Shaping a nanobody against a helical face of ribonuclease VapC

This site on ribonuclease VapC, from an Actinomycetota bacterium, mixes aliphatic side chains with charged groups and exposed backbone. A binder has to cover the greasy parts while compensating any polar group that it strips of water.

The target sequence was: MFMLDTNVLIALQKGDQEVARKLSTLNQESVGISSIVELEFRAGLIRETADSRSYQIGHAILDSVRVYPFDSSAATSGARLKLLSKNSNKMDTLIAAHAIAMGRVLVTNNTKDFENIPGLKLDNWAE

The starting nanobody (VHH) was: QVQLQESGGGLVQAGGSLRLSCAASGNISRILWMGWYRQAPGKEREFVAAIFVVGTINYADSVKGRFTISRDNAKNTVYLQMNSLKPEDTAVYYCASNFRTYWGQGTQVTVSS

Folding the sequences together gives this model.
């Protein structure tokens, strides 16, 4: 059971072979994103030329992937992480808190950003 | 919102070839990838091949070098060219899109010795 980081969605948008290969073998219920990831990904899409191929692919990704709302359980997890970090307001902290709250593995292309977060399970589909 | 229709299945001798087609209709702008999955009697559905709108292609190890997936964008149709068929390739072949959100009804492929 996986939750995807923003950079994994960007990789899929750009046709990254390893991310695409992994996703094509998984069922829909095994994979999702936090609404925080949705926020970051949509912010990127707003900067793109409307009707470009990248823009169209990006919206198709959002329409296809399960999006989980950042709810009270995620907020409780985030509050605990905030006590442990001087810079706890970063989007990465919220994404990690959500994955922890759901008991899911966070998939990211940049595990360094998350490696010091207690209780977080990580995977990198590029490796 | 997306409808998928497979065709091209049938009975073929081992070593032979078949070409499957999957035509997509409806809200086709939602399609990120289309792929083929197969289910032999008594087994779970397994991945065969997928082609992404950005051109990336992925094959299961068991079919690499024998099967070729391709797309005709004008017809919104994906093809699976199956060569050097083996009895082990006998299955119902399903077309699916994206995270297996949309499925076709399946087409039977039977490979006899």
């Amino acid at each position: 059971m996986f939750m995807l980081d923003t950079n994994v969605l960007i990789a899929l948008q750009k046709g990254d072979q390893e991310v695409a290969r992994k996703l094509s073998t998984l069922n829909q219920e095994s994979v999702g994103i936090s609404s925080i990831v949705e926020l970051e990904f949509r912010a990127g899409l707003i900067r793109e030329t409307a009707d470009s191929r990248s823009y169209q692919i990006g919206h198709a990704i959002l329409d296809s992937v399960r999006v989980y709302p950042f709810d009270s359980s995620a907020a409780t997890s985030g509050a605990r992480l905030k006590l442990l970090s001087k810079n706890s307001n970063k989007m990465d902290t919220l994404i990690a808190a959500h994955a922890i709250a759901m008991g899911r593995v966070l998939v990211t292309n940049n595990t360094k950003d998350f490696e010091n977060i207690p209780g977080l399970k990580l995977d990198n589909w590029a490796e | 919102q997306v409808q998928l229709q497979e065709s091209g299945g049938g009975l073929v001798q081992a070593g032979g070839s078949l070409r499957l087609s999957c035509a997509a209709s409806g809200n086709i702008s939602r399609i990120l990838w289309m792929g083929w999955y197969r289910q032999a009697p008594g087994k779970e559905r397994e991945f065969v091949a997928a082609i992404f709108v950005v051109g990336t292609i992925n094959y299961a190890d068991s079919v690499k070098g024998r099967f070729t997936i391709s797309r005709d964008n004008a017809k919104n149709t994906v093809y699976l060219q199956m060569n050097s068929l083996k009895p082990e390739d006998t299955a119902v072949y399903y077309c699916a899109s994206n995270f297996r959100t949309y499925w076709g009804q399946g087409t039977q492929v039977t490979v006899s010795s």

All structures and outcomes here were computed, so they are plausible guesses and not measurements. Numbering is sequential along each chain, not by an antibody scheme. Each trial was built on, and compared with, the best design so far, called the baseline.

Trial 1 combined Leu32→Phe in CDR1 with Ile57→Arg in CDR2, and the predicted interaction was essentially unaffected. Phe32 kept the leucine's contacts with target Ala60 and Ile61 and added target Ile57, while the new arginine only grazed target Gln17. Binder Lys64 came near the like-charged target Arg21, so gains and losses may have cancelled. Neither replacement was kept.

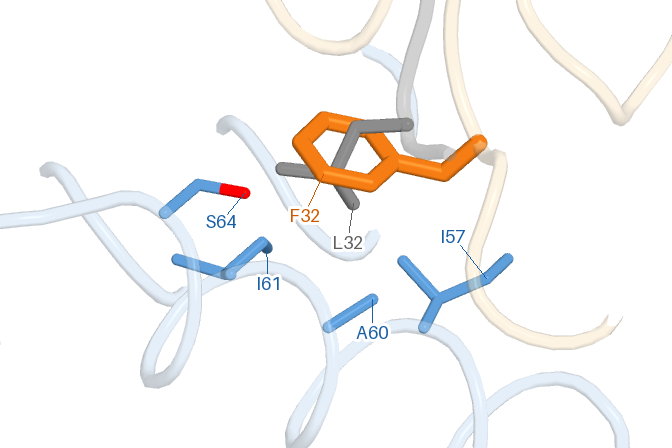
Leu32→Phe beside target Ile57, Ala60 and Ile61, with the old side chain gray, the new one orange and target residues blue. These views use one predicted model apiece and draw its polar contacts as dashes; the description keeps to bonds found in a majority of the models.

Trial 2 made Asn58→Asp, and the variant was predicted to lose affinity. Asn58 had hydrogen-bonded to target Ser24 and the backbone of target Arg21. Aspartate exchanged those bonds for a salt bridge with Arg21, apparently a poor trade, and binder Phe47 and Phe52 lost their packing against target Ser24.

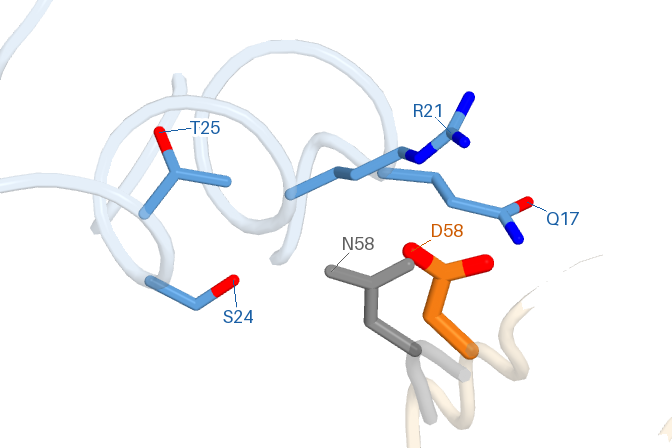
Asn58→Asp with target Gln17, Arg21, Ser24 and Thr25.

In trial 3, when Phe52→Leu and Val54→Ile were modeled, the complex was destabilized. Leu52 still reached target Ala20 but no longer Ser24, and Ile54 kept target Gly15 but lost target Ile57. Either loss could have mattered.

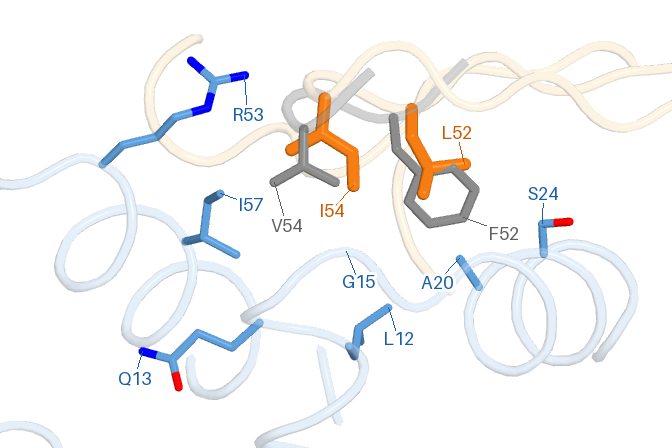
Phe52→Leu and Val54→Ile with target Gly15, Ala20, Ser24 and Ile57.

With Phe52→Thr in trial 4, the binder's hold was expected to loosen. The ring had lain across target Ala20 and Ser24, whereas threonine scarcely reached Ala20. Binder Phe47 and Asn58 also lost contact with target Ser24. These small helix residues probably need a broad side chain to cover them.

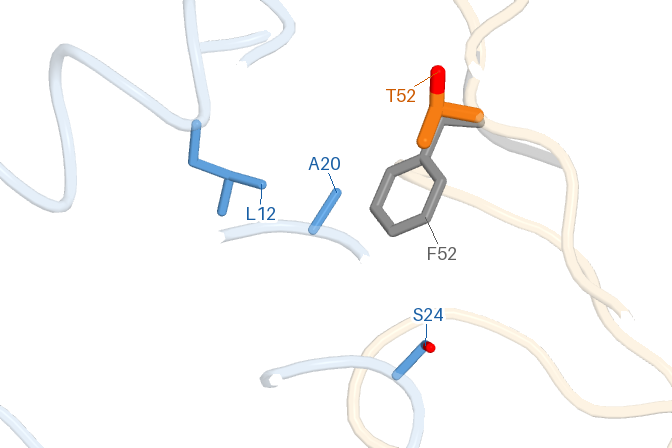
Phe52→Thr with target Leu12, Ala20 and Ser24.

Trial 5 paired Phe52→Val with Asn98→His, and this binder was predicted to bind far less avidly than the baseline. It gave up both the ring and an asparagine that had hydrogen-bonded to target Ser64. The variant could not be placed reliably, so no new contacts could explain the result.

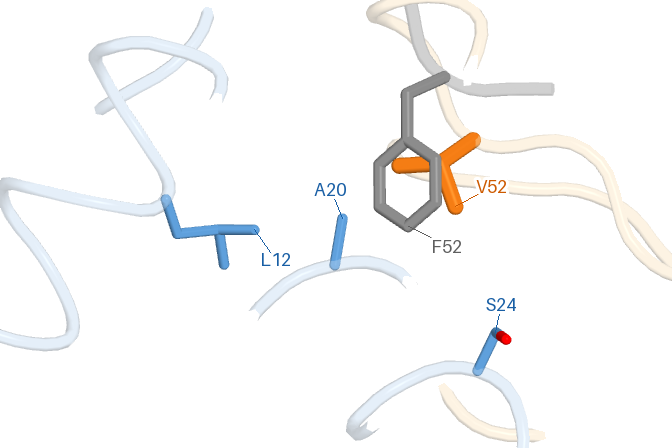
Phe52→Val with target Leu12, Ala20 and Ser24.

Trial 6 combined Leu32→Arg with Phe52→Thr, and the predicted interaction suffered severely. Again no dependable pose emerged. The drop exceeded that for Thr52 alone, suggesting that a charge was unwelcome where leucine had rested on target Ala60 and Ile61.

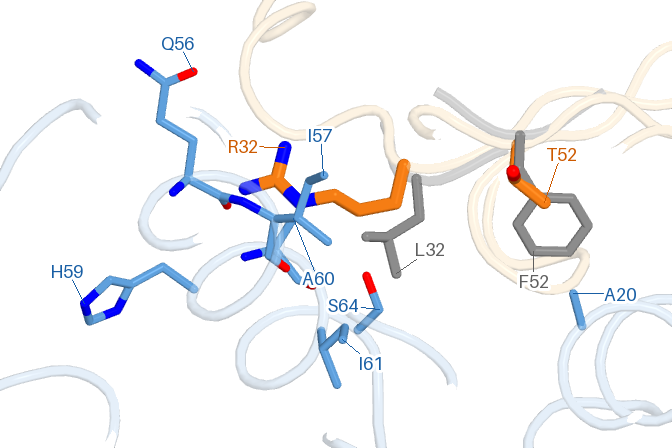
Leu32→Arg and Phe52→Thr, laid onto the earlier design's pose, with target Ala20, Ala60 and Ile61.

Trial 7 made Val53→Ile and Val54→Thr, and the variant was predicted to gain affinity. Ile53 preserved the backbone hydrogen bond to target Arg53, and its longer side chain reached target Ile57. Thr54, shaped much like valine, stayed against target Gly15 and Ile57. Binder Arg30 traded its salt bridge with target Asp63 for a bond to that residue's backbone. The added nonpolar packing may have helped, though neither replacement was tested alone. Both entered the baseline.

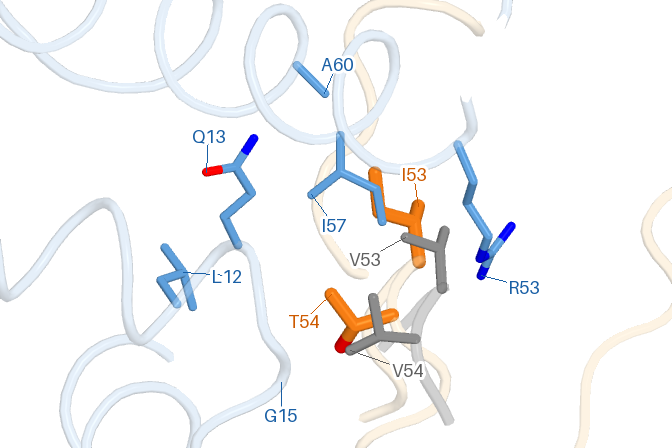
Val53→Ile and Val54→Thr with target Gly15, Arg53 and Ile57.

In trial 8, when Arg30→Met and Phe52→Met were modeled, the complex was greatly destabilized. Met30 lay against target Asp63 without arginine's hydrogen bond. Met52 covered target Ala20 and Ser24 but missed Leu12, which the ring reached in this baseline. The damage could not be assigned to either alone.

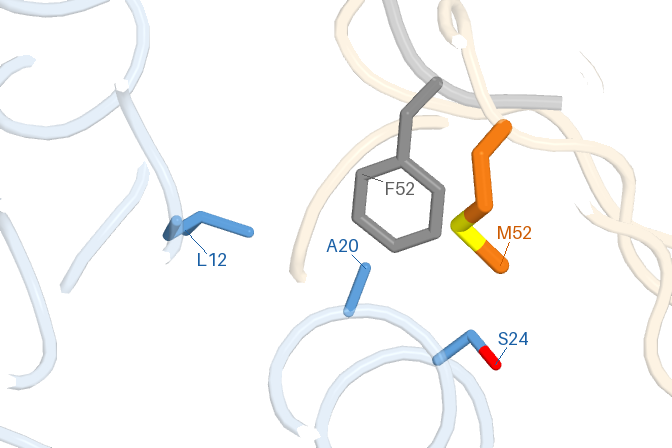
Phe52→Met with target Leu12, Ala20 and Ser24.

With Thr54→Ala and Arg100→Val in trial 9, the binder's hold was expected to loosen. Alanine fell short of target Gly15 and Ile57, and binder Ile53 also left target Ile57. Binder position 100 made only glancing contacts before and after, so the lost CDR2 packing seemed the likelier cause.

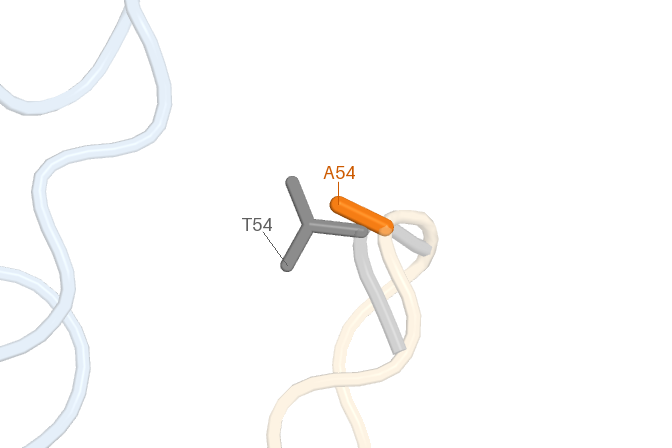
Thr54→Ala, with the old binder laid onto the new pose and no target residue close enough to draw.

Trial 10 paired Ile53→Asn with Thr56→Lys, and this binder was predicted to bind far less avidly than the baseline. Asn53 lost the bond to target Arg53 and merely brushed target Ile57. Lys56 hydrogen-bonded to target Gln17 but gave up threonine's bond to the Gly15 backbone and its contact with Ala20. The pose shifted, suggesting that CDR2 no longer fitted its old seat.

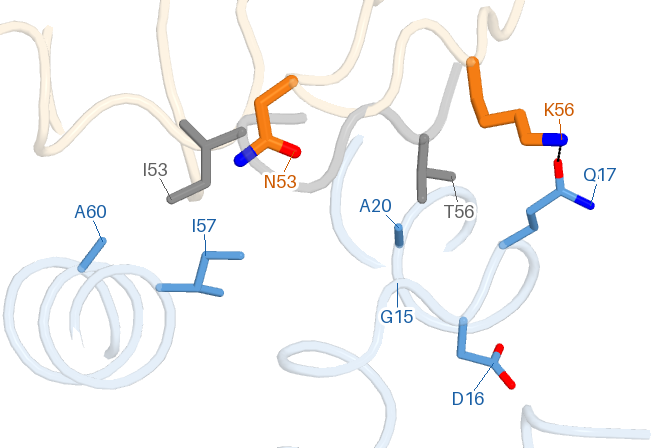
Ile53→Asn and Thr56→Lys with target Gly15, Gln17, Ala20 and Ile57.

Trial 11 combined Leu32→Ile with Phe52→Leu, and the predicted interaction suffered badly. Ile32 stayed on target Ile61 and exchanged Ser64 for Ala60. Leu52 kept target Ala20 but lost Leu12 and Ser24. Hydrophobicity alone seemed no substitute for the ring, although Ile32 may have shared the blame.

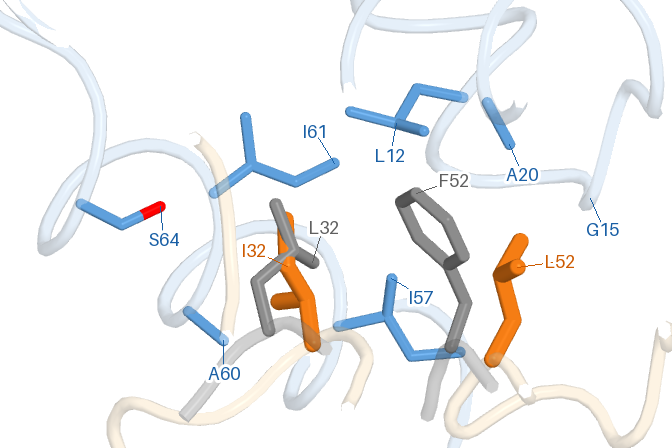
Leu32→Ile and Phe52→Leu with target Leu12, Ala20, Ala60, Ile61 and Ser64.

Trial 12 made Asn98→Lys and Phe99→Tyr in CDR3, and the variant was predicted to lose affinity. Binder position 98 hardly touched the target in either form. Tyr99 retained target Leu23, Asn27 and Gln28 but lost Val31, Ser64 and Val65, perhaps because its hydroxyl suited the valines poorly.

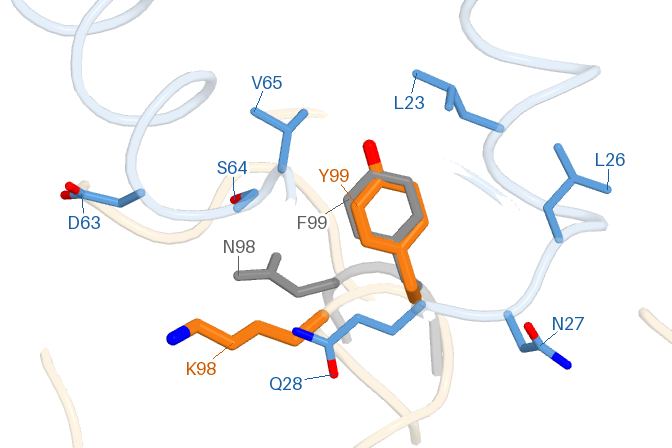
Asn98→Lys and Phe99→Tyr with target Leu23, Gln28, Asp63, Ser64 and Val65.

In trial 13, when Arg100→Gln was modeled, the complex was stabilized. Arginine had skimmed the target from Ser24 to Asn27, whereas glutamine settled against Asn27. A shorter, neutral side chain plausibly fitted better along this stretch, which offers no acidic partner. Gln100 joined the baseline.

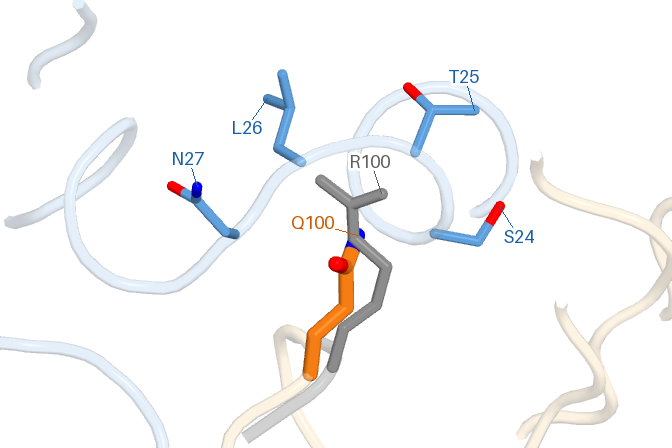
Arg100→Gln with target Ser24, Thr25, Leu26 and Asn27.

With Trp33→Tyr and Thr56→Val in trial 14, the binder's hold was expected to tighten. Tyr33 kept tryptophan's packing against target Ser24 and added a hydrogen bond to the backbone of target Leu23. Val56 lost threonine's bond to target Gly15 but nestled against Gly15, Gln17 and Ala20. Either the new bond or the easier burial of a nonpolar side chain could have helped, and both replacements were carried forward.

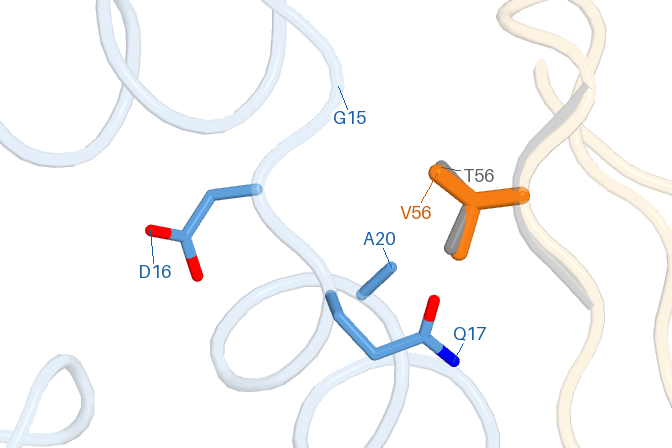
Thr56→Val with target Gly15, Asp16, Gln17 and Ala20.

Trial 15 paired Thr54→His with Asn98→Thr, and this binder was predicted to bind less avidly than the baseline. His54 kept threonine's contacts and added a hydrogen bond to the backbone of target Leu12. However, binder Thr98 and Leu32 drew back from target Ser64, and binder Val56 left target Ala20. The lost packing apparently outweighed the new bond.

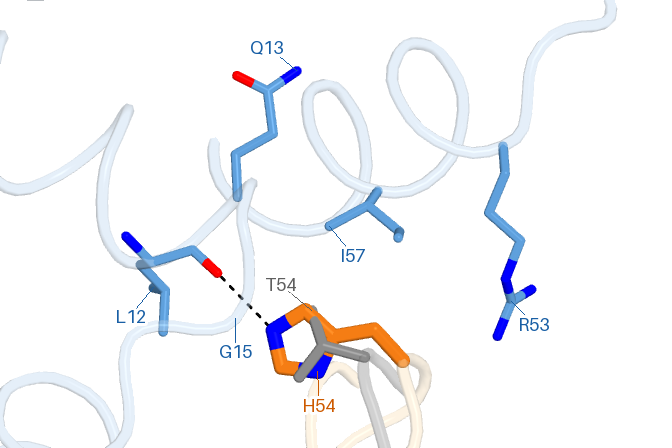
Thr54→His with target Leu12, Gly15 and Ile57.

Trial 16 made Asn58→Asp on the updated baseline, and the predicted interaction suffered. Here asparagine had hydrogen-bonded to target Gln17. Aspartate lost that bond and lay against target Arg21 without a salt bridge. As in trial 2, the amide may have mattered because it can donate hydrogen bonds, which a carboxylate cannot.

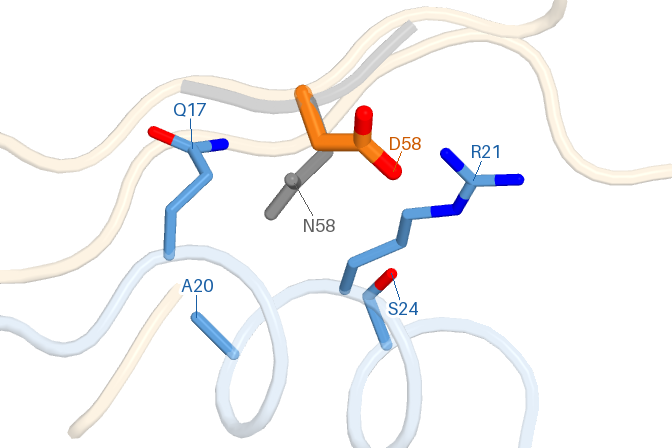
Asn58→Asp with target Gln17, Ala20, Arg21 and Ser24.

Trial 17 made Tyr33→His and Phe52→Val, and the variant was predicted to lose affinity. His33 hydrogen-bonded to target Ser24 in place of the Leu23 backbone. Val52 lost target Leu12 and Ser24 and only grazed Ala20. The smaller side chains probably left this helical surface poorly covered.

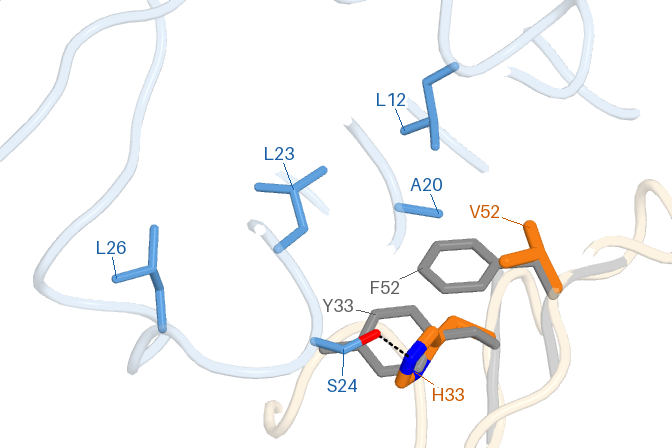
Tyr33→His and Phe52→Val with target Leu12, Ala20, Leu23 and Ser24.

The best design was the one from trial 14, carrying Trp33→Tyr, Val53→Ile, Val54→Thr, Thr56→Val and Arg100→Gln. It was predicted to bind far better than the start, with a confidently modeled interface.

Its sequence was: QVQLQESGGGLVQAGGSLRLSCAASGNISRILYMGWYRQAPGKEREFVAAIFITGVINYADSVKGRFTISRDNAKNTVYLQMNSLKPEDTAVYYCASNFQTYWGQGTQVTVSS

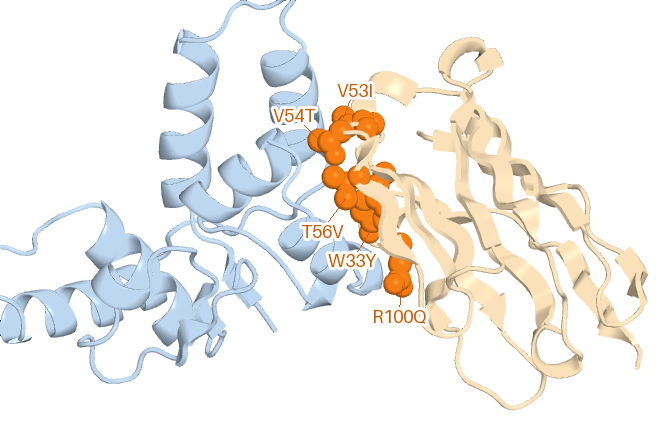
The whole final complex, with the target pale blue, the binder pale orange and side chains that differ from the start as orange spheres.

Overall, the predictions favored an aromatic core on the binder: Phe52 over target Leu12, Ala20 and Ser24, Phe99 against target Leu23, Val31 and Val65, and Tyr33 bonded to the target backbone. Framework Tyr37 and Phe47 also made contact but were never varied. Around this core they favored binder Leu32 on target Ile61, and beta-branched Ile53, Thr54 and Val56 over the patch formed by target Gly15, Ala20 and Ile57. Neutral amides suited binder positions 58 and 100, and perhaps 98.

The predictions argued most consistently against giving up binder Phe52, since every variant lacking it fared worse. They also disfavored aspartate at 58 and, with less certainty because the replacements came in pairs, new positive charges at 32, 56 or 98, asparagine at 53, alanine or histidine at 54, and tyrosine at 99. On this surface, a new salt bridge or hydrogen bond seemed a poor bargain when it came at the cost of close packing.